The surface this binder covers, on a class I holin from Cereibacter sphaeroides, is formed by two helical stretches and nearby loops, with hydrophobic side chains lying among charged ones. The binder, an 83-residue minibinder, meets it with its third and fourth helices.

Target sequence: MTNRKQSNWSSSKRKVTAAYRKNRDIVRNRDQGICVRCFMLTGRIVLASDCDHLQNVNSGGTDDLSNLWMLCKDCHRSKTQRESNGLIGFDPIIDYDTGWPIPEMDWKQVISERNREYFKPKSFSL

Starting binder: MSESEKQAIKFLEEIIEEAKDDPKVREVAEKLLRLVSEGKLDLESAEEGAREIVKFFREKGNHLGGLNYMIAIAKLLRERESR

The two are predicted to dock like this:
């Protein structure tokens, strides 16, 4: 009885907006095509596979550049699986030097700082 | 010298100065500076150096420093791939 086949919201789900595609391309370039989380926590350079919503759409997340970042497949899967279970965050990455989990960063602040720097006018020096 | 190389060198010189009292980070940054200056930075050396540099910034709470380093290194590696 809980299986709904009515597709009203699925037809709006089929609309990948031009605005989202534009912002995804910007974010891929902003983040150099690599997983921001892996790099910031570990220094590993892991190719990104997904443009992730920091706050997912079902929780009110937008397609704005302030809410988008590049993640690798593993980070995106970890986040998405936890969100489907009503949780937030990621499976921890273990610091192999210490054996302890590396704390998550304030990713909203990280993205905000990156946006500010990325869109900063380049000073003209000739 | 490319703009990406100049930017990476600038950040590495700043890291070396900031890490005067941290011999491990200073040593890593000096090695990276030499590799960038010689056009020899590759993925393996970048990742090993990045681990220490990112940890340094993370422990100081300097998010922007880590991001600037990420951008500089990623640009250099992409330029090497594109030739």

All structures and binding outcomes here are computed predictions, not measurements. Each design makes swaps in the parent sequence, the best binder so far, and is compared with it.

Q: Binder Arg58 hydrogen-bonds to the target's Leu41 backbone and touches Ile102, while binder Met70 rests on target Ile34 and Phe39. What's the verdict on Arg58Lys/Met70Trp?

A: Unfavourable, with far weaker predicted binding and no reliable placement. Lysine may miss the backbone bond, or tryptophan may be too bulky.

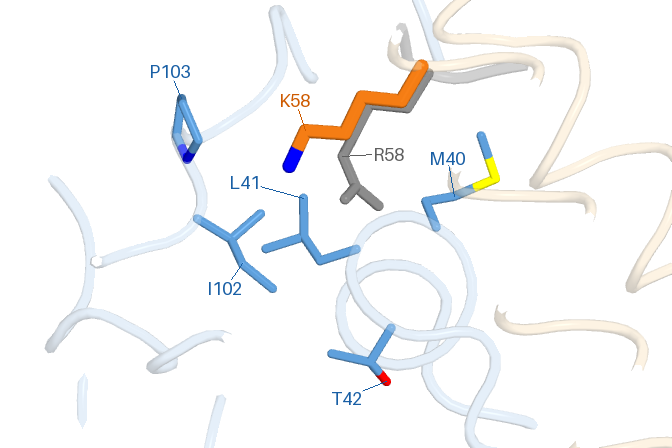
Arg58Lys overlaid on the parent's pose, with the old side chain gray, the new one orange, and target residues including Leu41 and Ile102 blue. Here and below, any dashes link polar atoms that lie close in one sampled model; the description keeps to bonds found in a majority of the models.

Q: Binder Leu43 touches target Ile45, while binder Ala50 and Val54 lie against target Phe39 and Gly43. True or false: Leu43Ile/Ala50Val/Val54Tyr would cost the binder some binding.

A: True, much of the predicted binding is lost. No convincing complex forms, perhaps because larger side chains at 50 and 54 crowd the target.

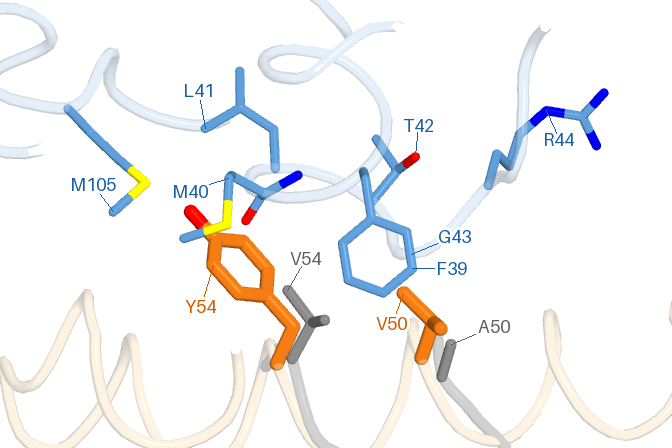
Val54Tyr and Ala50Val overlaid on the parent's pose, near target Phe39, Met40 and Gly43.

Q: Binder Leu64 touches target Glu117, and its backbone hydrogen-bonds to target Glu113. Can Leu64Asp be regarded as beneficial?

A: No, it is predicted to be detrimental. The aspartate loses those contacts and sits near Glu113, where like charges probably repel.

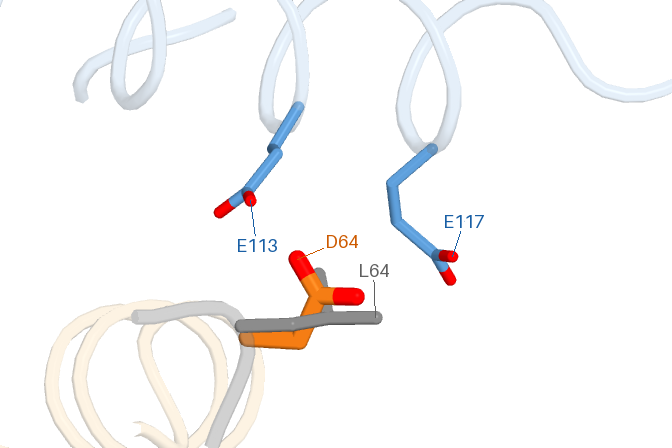
Leu64Asp beside target Glu113 and Glu117.

Q: Binder Arg51 engages target Tyr96 and Asp97, binder Leu64 meets target Glu113 and Glu117, and binder Ile71 touches target Gln32 and Arg114. Is binding worse or better with Arg51Lys/Leu64Ala/Ile71Thr?

A: Far better, as modelled, and this becomes the parent sequence. Lys51 forms salt bridges with target Asp95 and Asp97, Ala64 keeps the backbone bond and nestles against both glutamates, and Thr71 hydrogen-bonds to Arg114. Better polar pairing may explain the gain, though no swap earns individual credit.

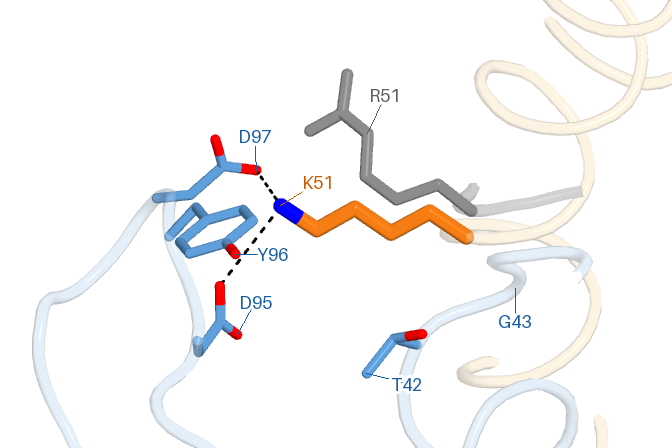
Arg51Lys near target Asp95, Tyr96 and Asp97.

Q: Binder Val54 touches target Phe39; binder His63 lies among target Met105, Gln109, Val110 and Glu113; binder Leu67 meets target Met40 and Arg114. What's the verdict on Val54Ile/His63Thr/Leu67Lys?

A: Strongly unfavourable for predicted binding, with no dependable pose. A positive charge near Arg114 is one possible cause.

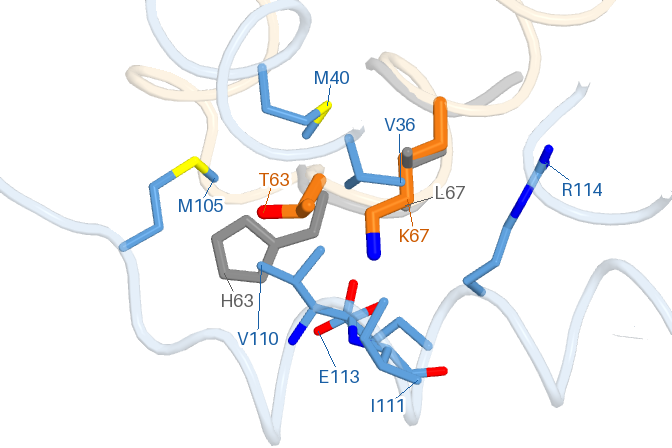
His63Thr and Leu67Lys overlaid on the parent's pose, near target Met40, Val110 and Arg114.

Q: Binder His63 leans on target Val110 and its neighbours, and binder Met70 covers target Asp31, Ile34 and Phe39. True or false: His63Ser/Met70Tyr would cost binding.

A: True, the predicted loss is large, and the binder's position becomes uncertain. Serine may fill too little space, or tyrosine may fit poorly where flexible methionine lies.

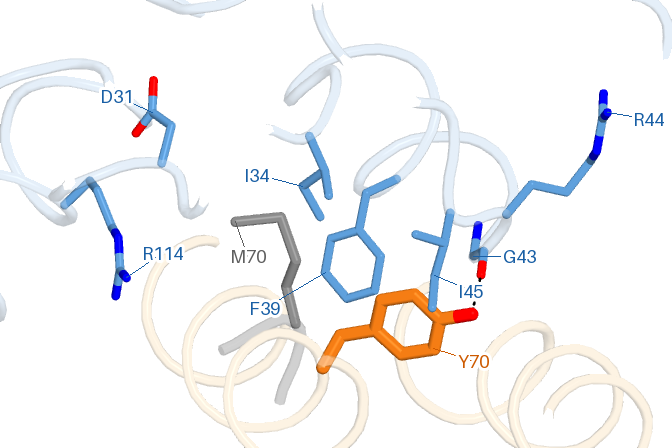
Met70Tyr near target Asp31, Ile34 and Phe39.

Q: Binder His63 reaches from target Met105 to Glu113, and binder Thr71 hydrogen-bonds to target Arg114. Can His63Gln/Thr71Ile be regarded as beneficial?

A: No, it is highly detrimental in the prediction. Gln63 loses target Gln109 and Glu113, while Ile71 touches target Asp31, Gln32 and Arg114 without the hydrogen bond. Either loss could matter.

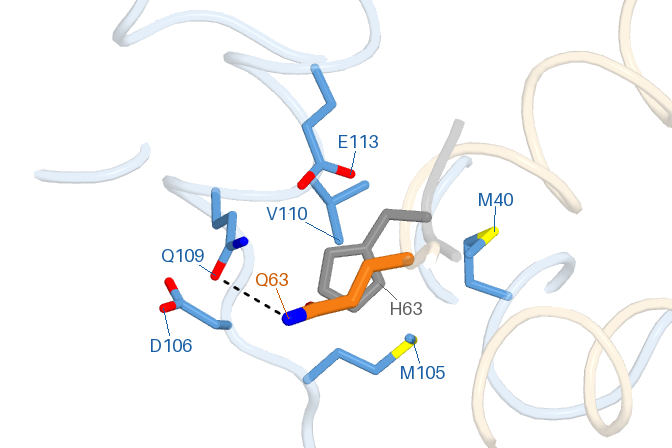
His63Gln among target Met105, Gln109, Val110 and Glu113.

Q: Binder Leu67 and Met70 cover the target patch around Phe39 and Met40, while binder Leu77 only grazes target Ile45. Is binding worse or better with Leu67Ile/Met70Ser/Leu77Ala?

A: Far worse, by prediction, and no trustworthy arrangement emerges. Losing methionine's hydrophobic cover may contribute.

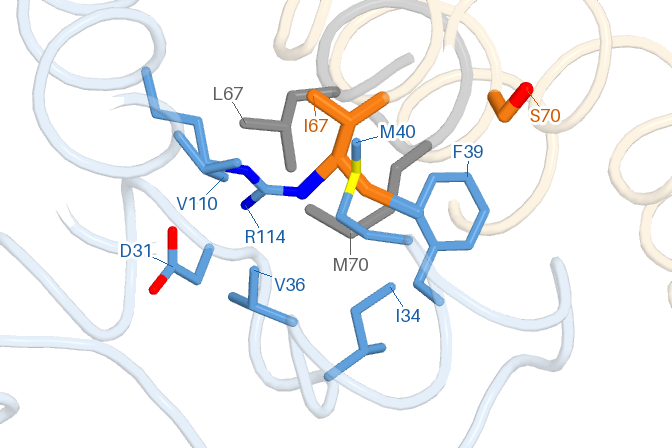
Leu67Ile and Met70Ser near target Ile34, Phe39 and Met40.

Q: Binder Leu67 rests on target Met40 and Arg114, its backbone hydrogen-bonding to the latter. What's the verdict on Leu67Lys alone?

A: Unfavourable, with far weaker computed binding and no settled pose. A long, positive side chain probably conflicts with Arg114.

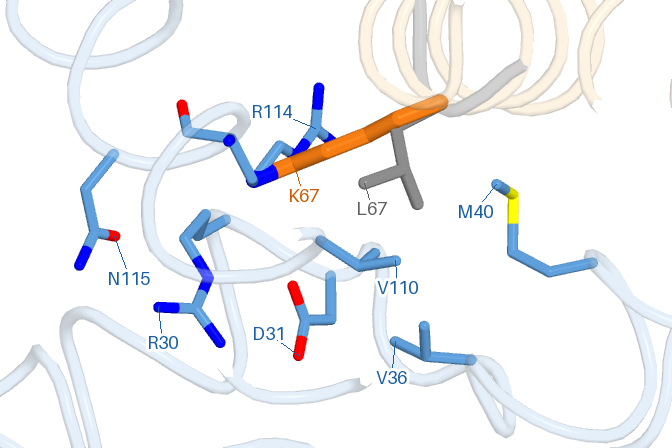
Leu67Lys overlaid on the parent's pose, near target Met40 and Arg114.

Q: Binder Glu47 lies along target Arg44 and hydrogen-bonds to the target's Ile45 backbone, while binder His63 touches target Val110 and its neighbours. True or false: Glu47Asp/His63Ser would cost binding.

A: True, predicted binding falls sharply. Asp47 only brushes the loop, and Ser63 trades histidine's packing for a hydrogen bond to target Glu113. Both replacements may be too short.

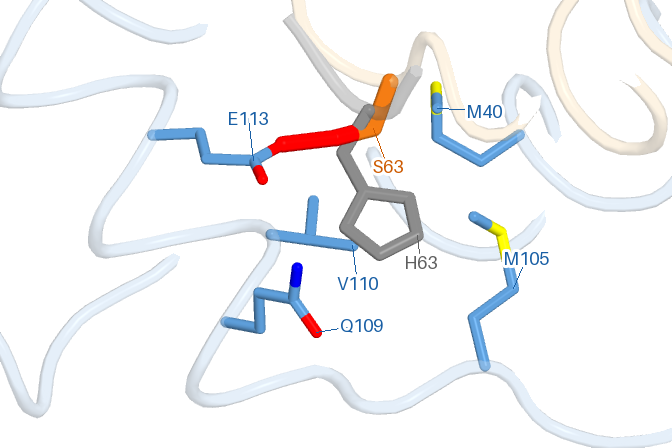
His63Ser near target Gln109, Val110 and Glu113.

Q: Binder Met70 covers target Ile34 and Phe39, while binder Thr71 and Arg78 hydrogen-bond to target Arg114 and Gln32, respectively. Can Met70Asn/Thr71Leu/Arg78Ser be regarded as beneficial?

A: No, it is predicted to be very detrimental, and the binder cannot be placed reliably. It plausibly gives up hydrophobic packing and hydrogen bonds together.

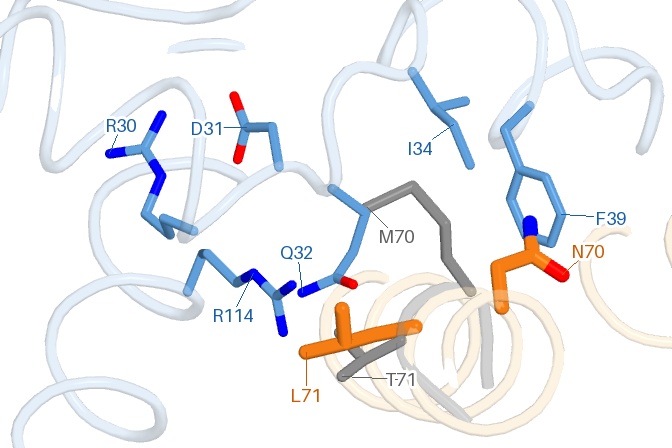
Met70Asn and Thr71Leu overlaid on the parent's pose, near target Gln32, Phe39 and Arg114.

Q: Binder Tyr69 rests on target Phe39, and binder Ala74 on target Gln32. Is binding worse or better with Tyr69Phe/Ala74Val?

A: Better, as predicted, and both swaps join the parent sequence. Phe69 keeps Phe39, and Val74 adds target Ile34 and Ile45, although binder Arg78 loses its bond to Gln32. Extra hydrophobic contact may be responsible, but neither swap is tested alone.

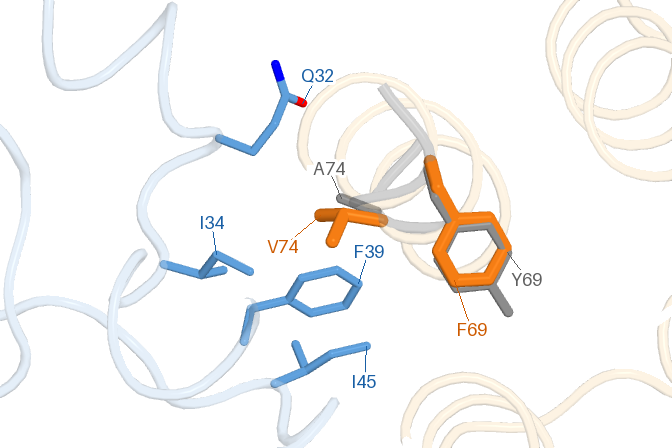
Ala74Val and Tyr69Phe with target Gln32, Ile34, Phe39 and Ile45.

Q: Binder Leu67 still sits against target Met40 and Arg114. What's the verdict on Leu67Ser?

A: Favourable: predicted binding improves, and the swap is carried forward. Ser67 keeps the backbone bond to Arg114 and adds hydrogen bonds to target Arg114 and Glu117. A small hydroxyl seems to suit this charged pair, outweighing the lost leucine packing and binder His63's lost contacts with target Met105 and Glu113.

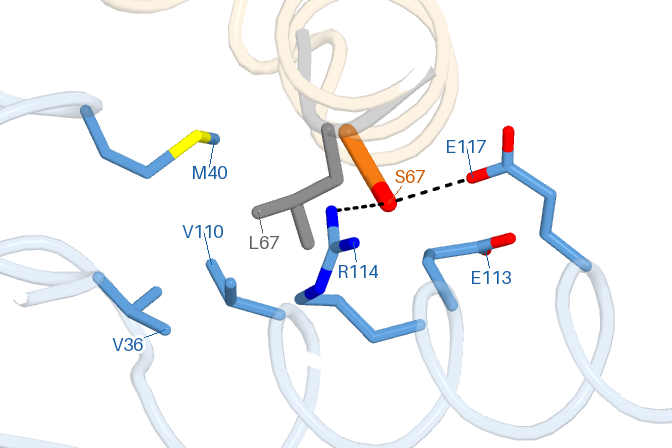
Leu67Ser near target Met40, Arg114 and Glu117.

Q: Binder Glu44 has no lasting target contact, binder Ser67 bonds to target Arg114 and Glu117, and binder Phe69 touches target Phe39. True or false: Glu44Arg/Ser67Leu/Phe69Tyr would cost binding.

A: True, some predicted binding is lost. Arg44 finds no steady partner, Tyr69 keeps Phe39, and Leu67 lies against target Val36, Met40 and Arg114. Losing serine's hydrogen bonds is the likeliest cause, given the previous design.

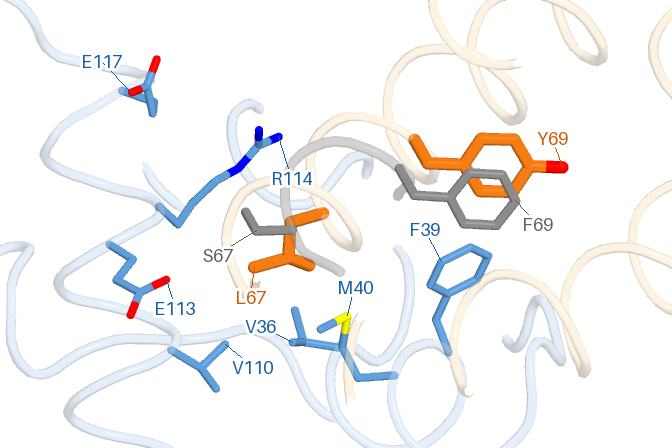
Ser67Leu and Phe69Tyr near target Phe39, Arg114 and Glu117.

Q: Binder Leu43 leans on target Ile45. Can Leu43Met be regarded as beneficial?

A: No, it is essentially inconsequential for predicted binding, so leucine stays. Methionine makes the same contact, suggesting that either hydrophobic side chain serves.

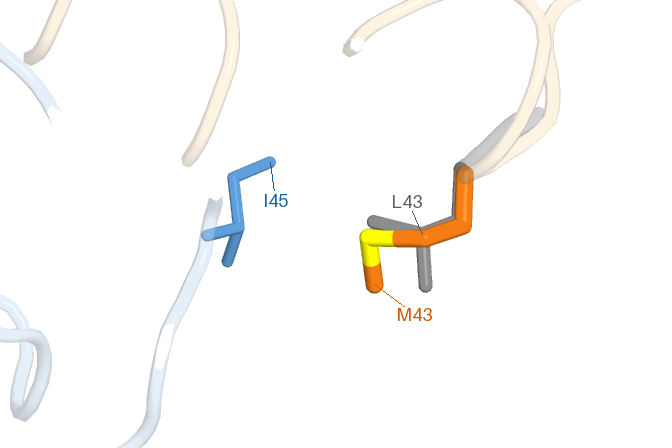
Leu43Met beside target Ile45.

Q: Binder Glu47 hydrogen-bonds to the target backbone at Ile45, and binder Arg58 does so at target Met40 and Leu41. Is binding worse or better with Glu47Lys/Arg58Lys?

A: Much worse, as computed, with no credible pose. The lysines may fail to reproduce those bonds, and Lys47 would bring positive charge near target Arg44.

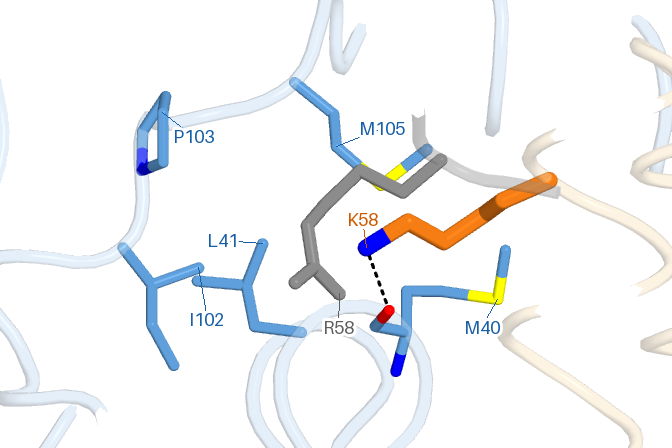
Arg58Lys near target Met40, Leu41 and Ile102.

Q: In the current parent sequence, binder Val74 touches target Gln32. What's the verdict on Val74His?

A: Unfavourable, with far weaker predicted binding and no well-defined complex. A site that accepts alanine and valine may not accommodate a larger, polar ring.

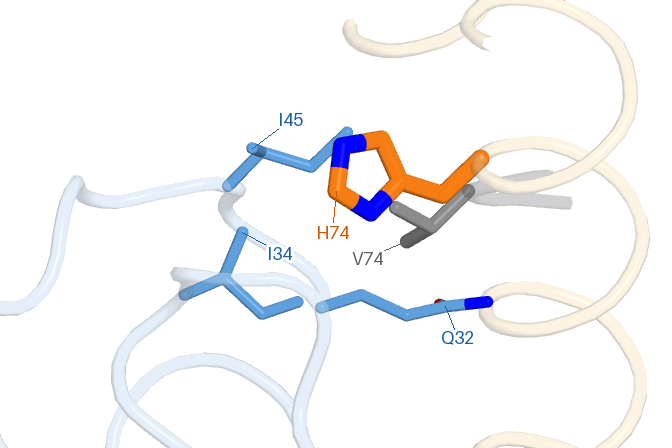
Val74His near target Gln32, Ile34 and Ile45.

Q: Binder Glu47 holds the target's Ile45 backbone, binder Lys51 pairs with target Asp97, and binder Ser67 bonds to target Arg114 and Glu117. True or false: Glu47Tyr/Lys51Leu/Ser67Gly would cost binding.

A: True, predicted binding drops steeply, leaving the pose unresolved. Those side-chain bonds probably disappear, and glycine may also loosen the helix.

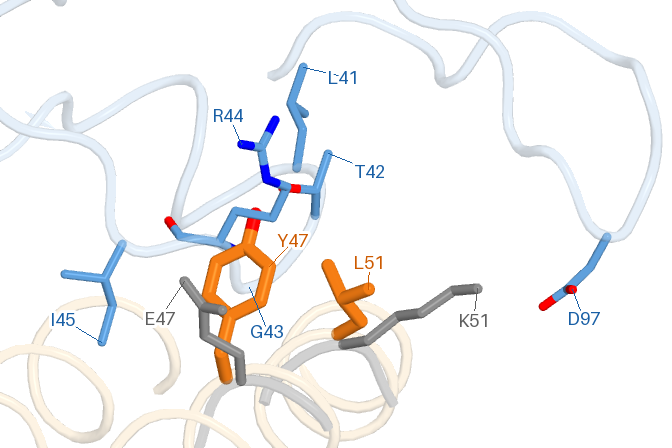
Glu47Tyr and Lys51Leu overlaid on the parent's pose, near target Arg44, Ile45 and Asp97.

The best design overall carries Arg51Lys/Leu64Ala/Leu67Ser/Tyr69Phe/Ile71Thr/Ala74Val. It is predicted to bind far better than the start, through a confidently modelled interface.

Final binder: MSESEKQAIKFLEEIIEEAKDDPKVREVAEKLLRLVSEGKLDLESAEEGAKEIVKFFREKGNHAGGSNFMTAIVKLLRERESR

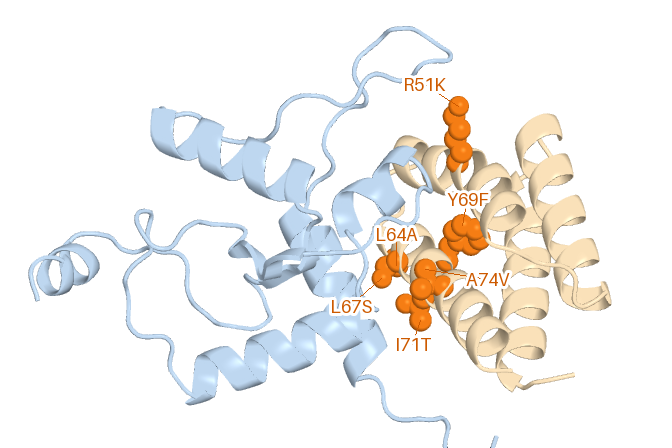
The final complex, with the target pale blue, the binder pale orange, and side chains that differ from the start as orange spheres.

On the binder's third helix, the predictions favour Glu47 and Arg58 to hydrogen-bond to the target backbone, lysine at 51 to face target Asp97, compact side chains at 50 and 54, and leucine or methionine at 43.

On the fourth helix, they favour small hydroxyl side chains at 67 and 71 for target Arg114 and Glu117, with the clearest evidence for Ser67. Hydrophobic Phe69 and Met70 cover target Phe39, His63 rests on target Gln109 and Val110, and small nonpolar residues suit 64 and 74.

Single swaps argue against aspartate at binder position 64, lysine at 67 and histidine at 74. Every design that replaces binder Glu47, Val54, Arg58, His63 or Met70 is also predicted to bind far worse, so these are best kept, although each is only ever changed alongside other residues.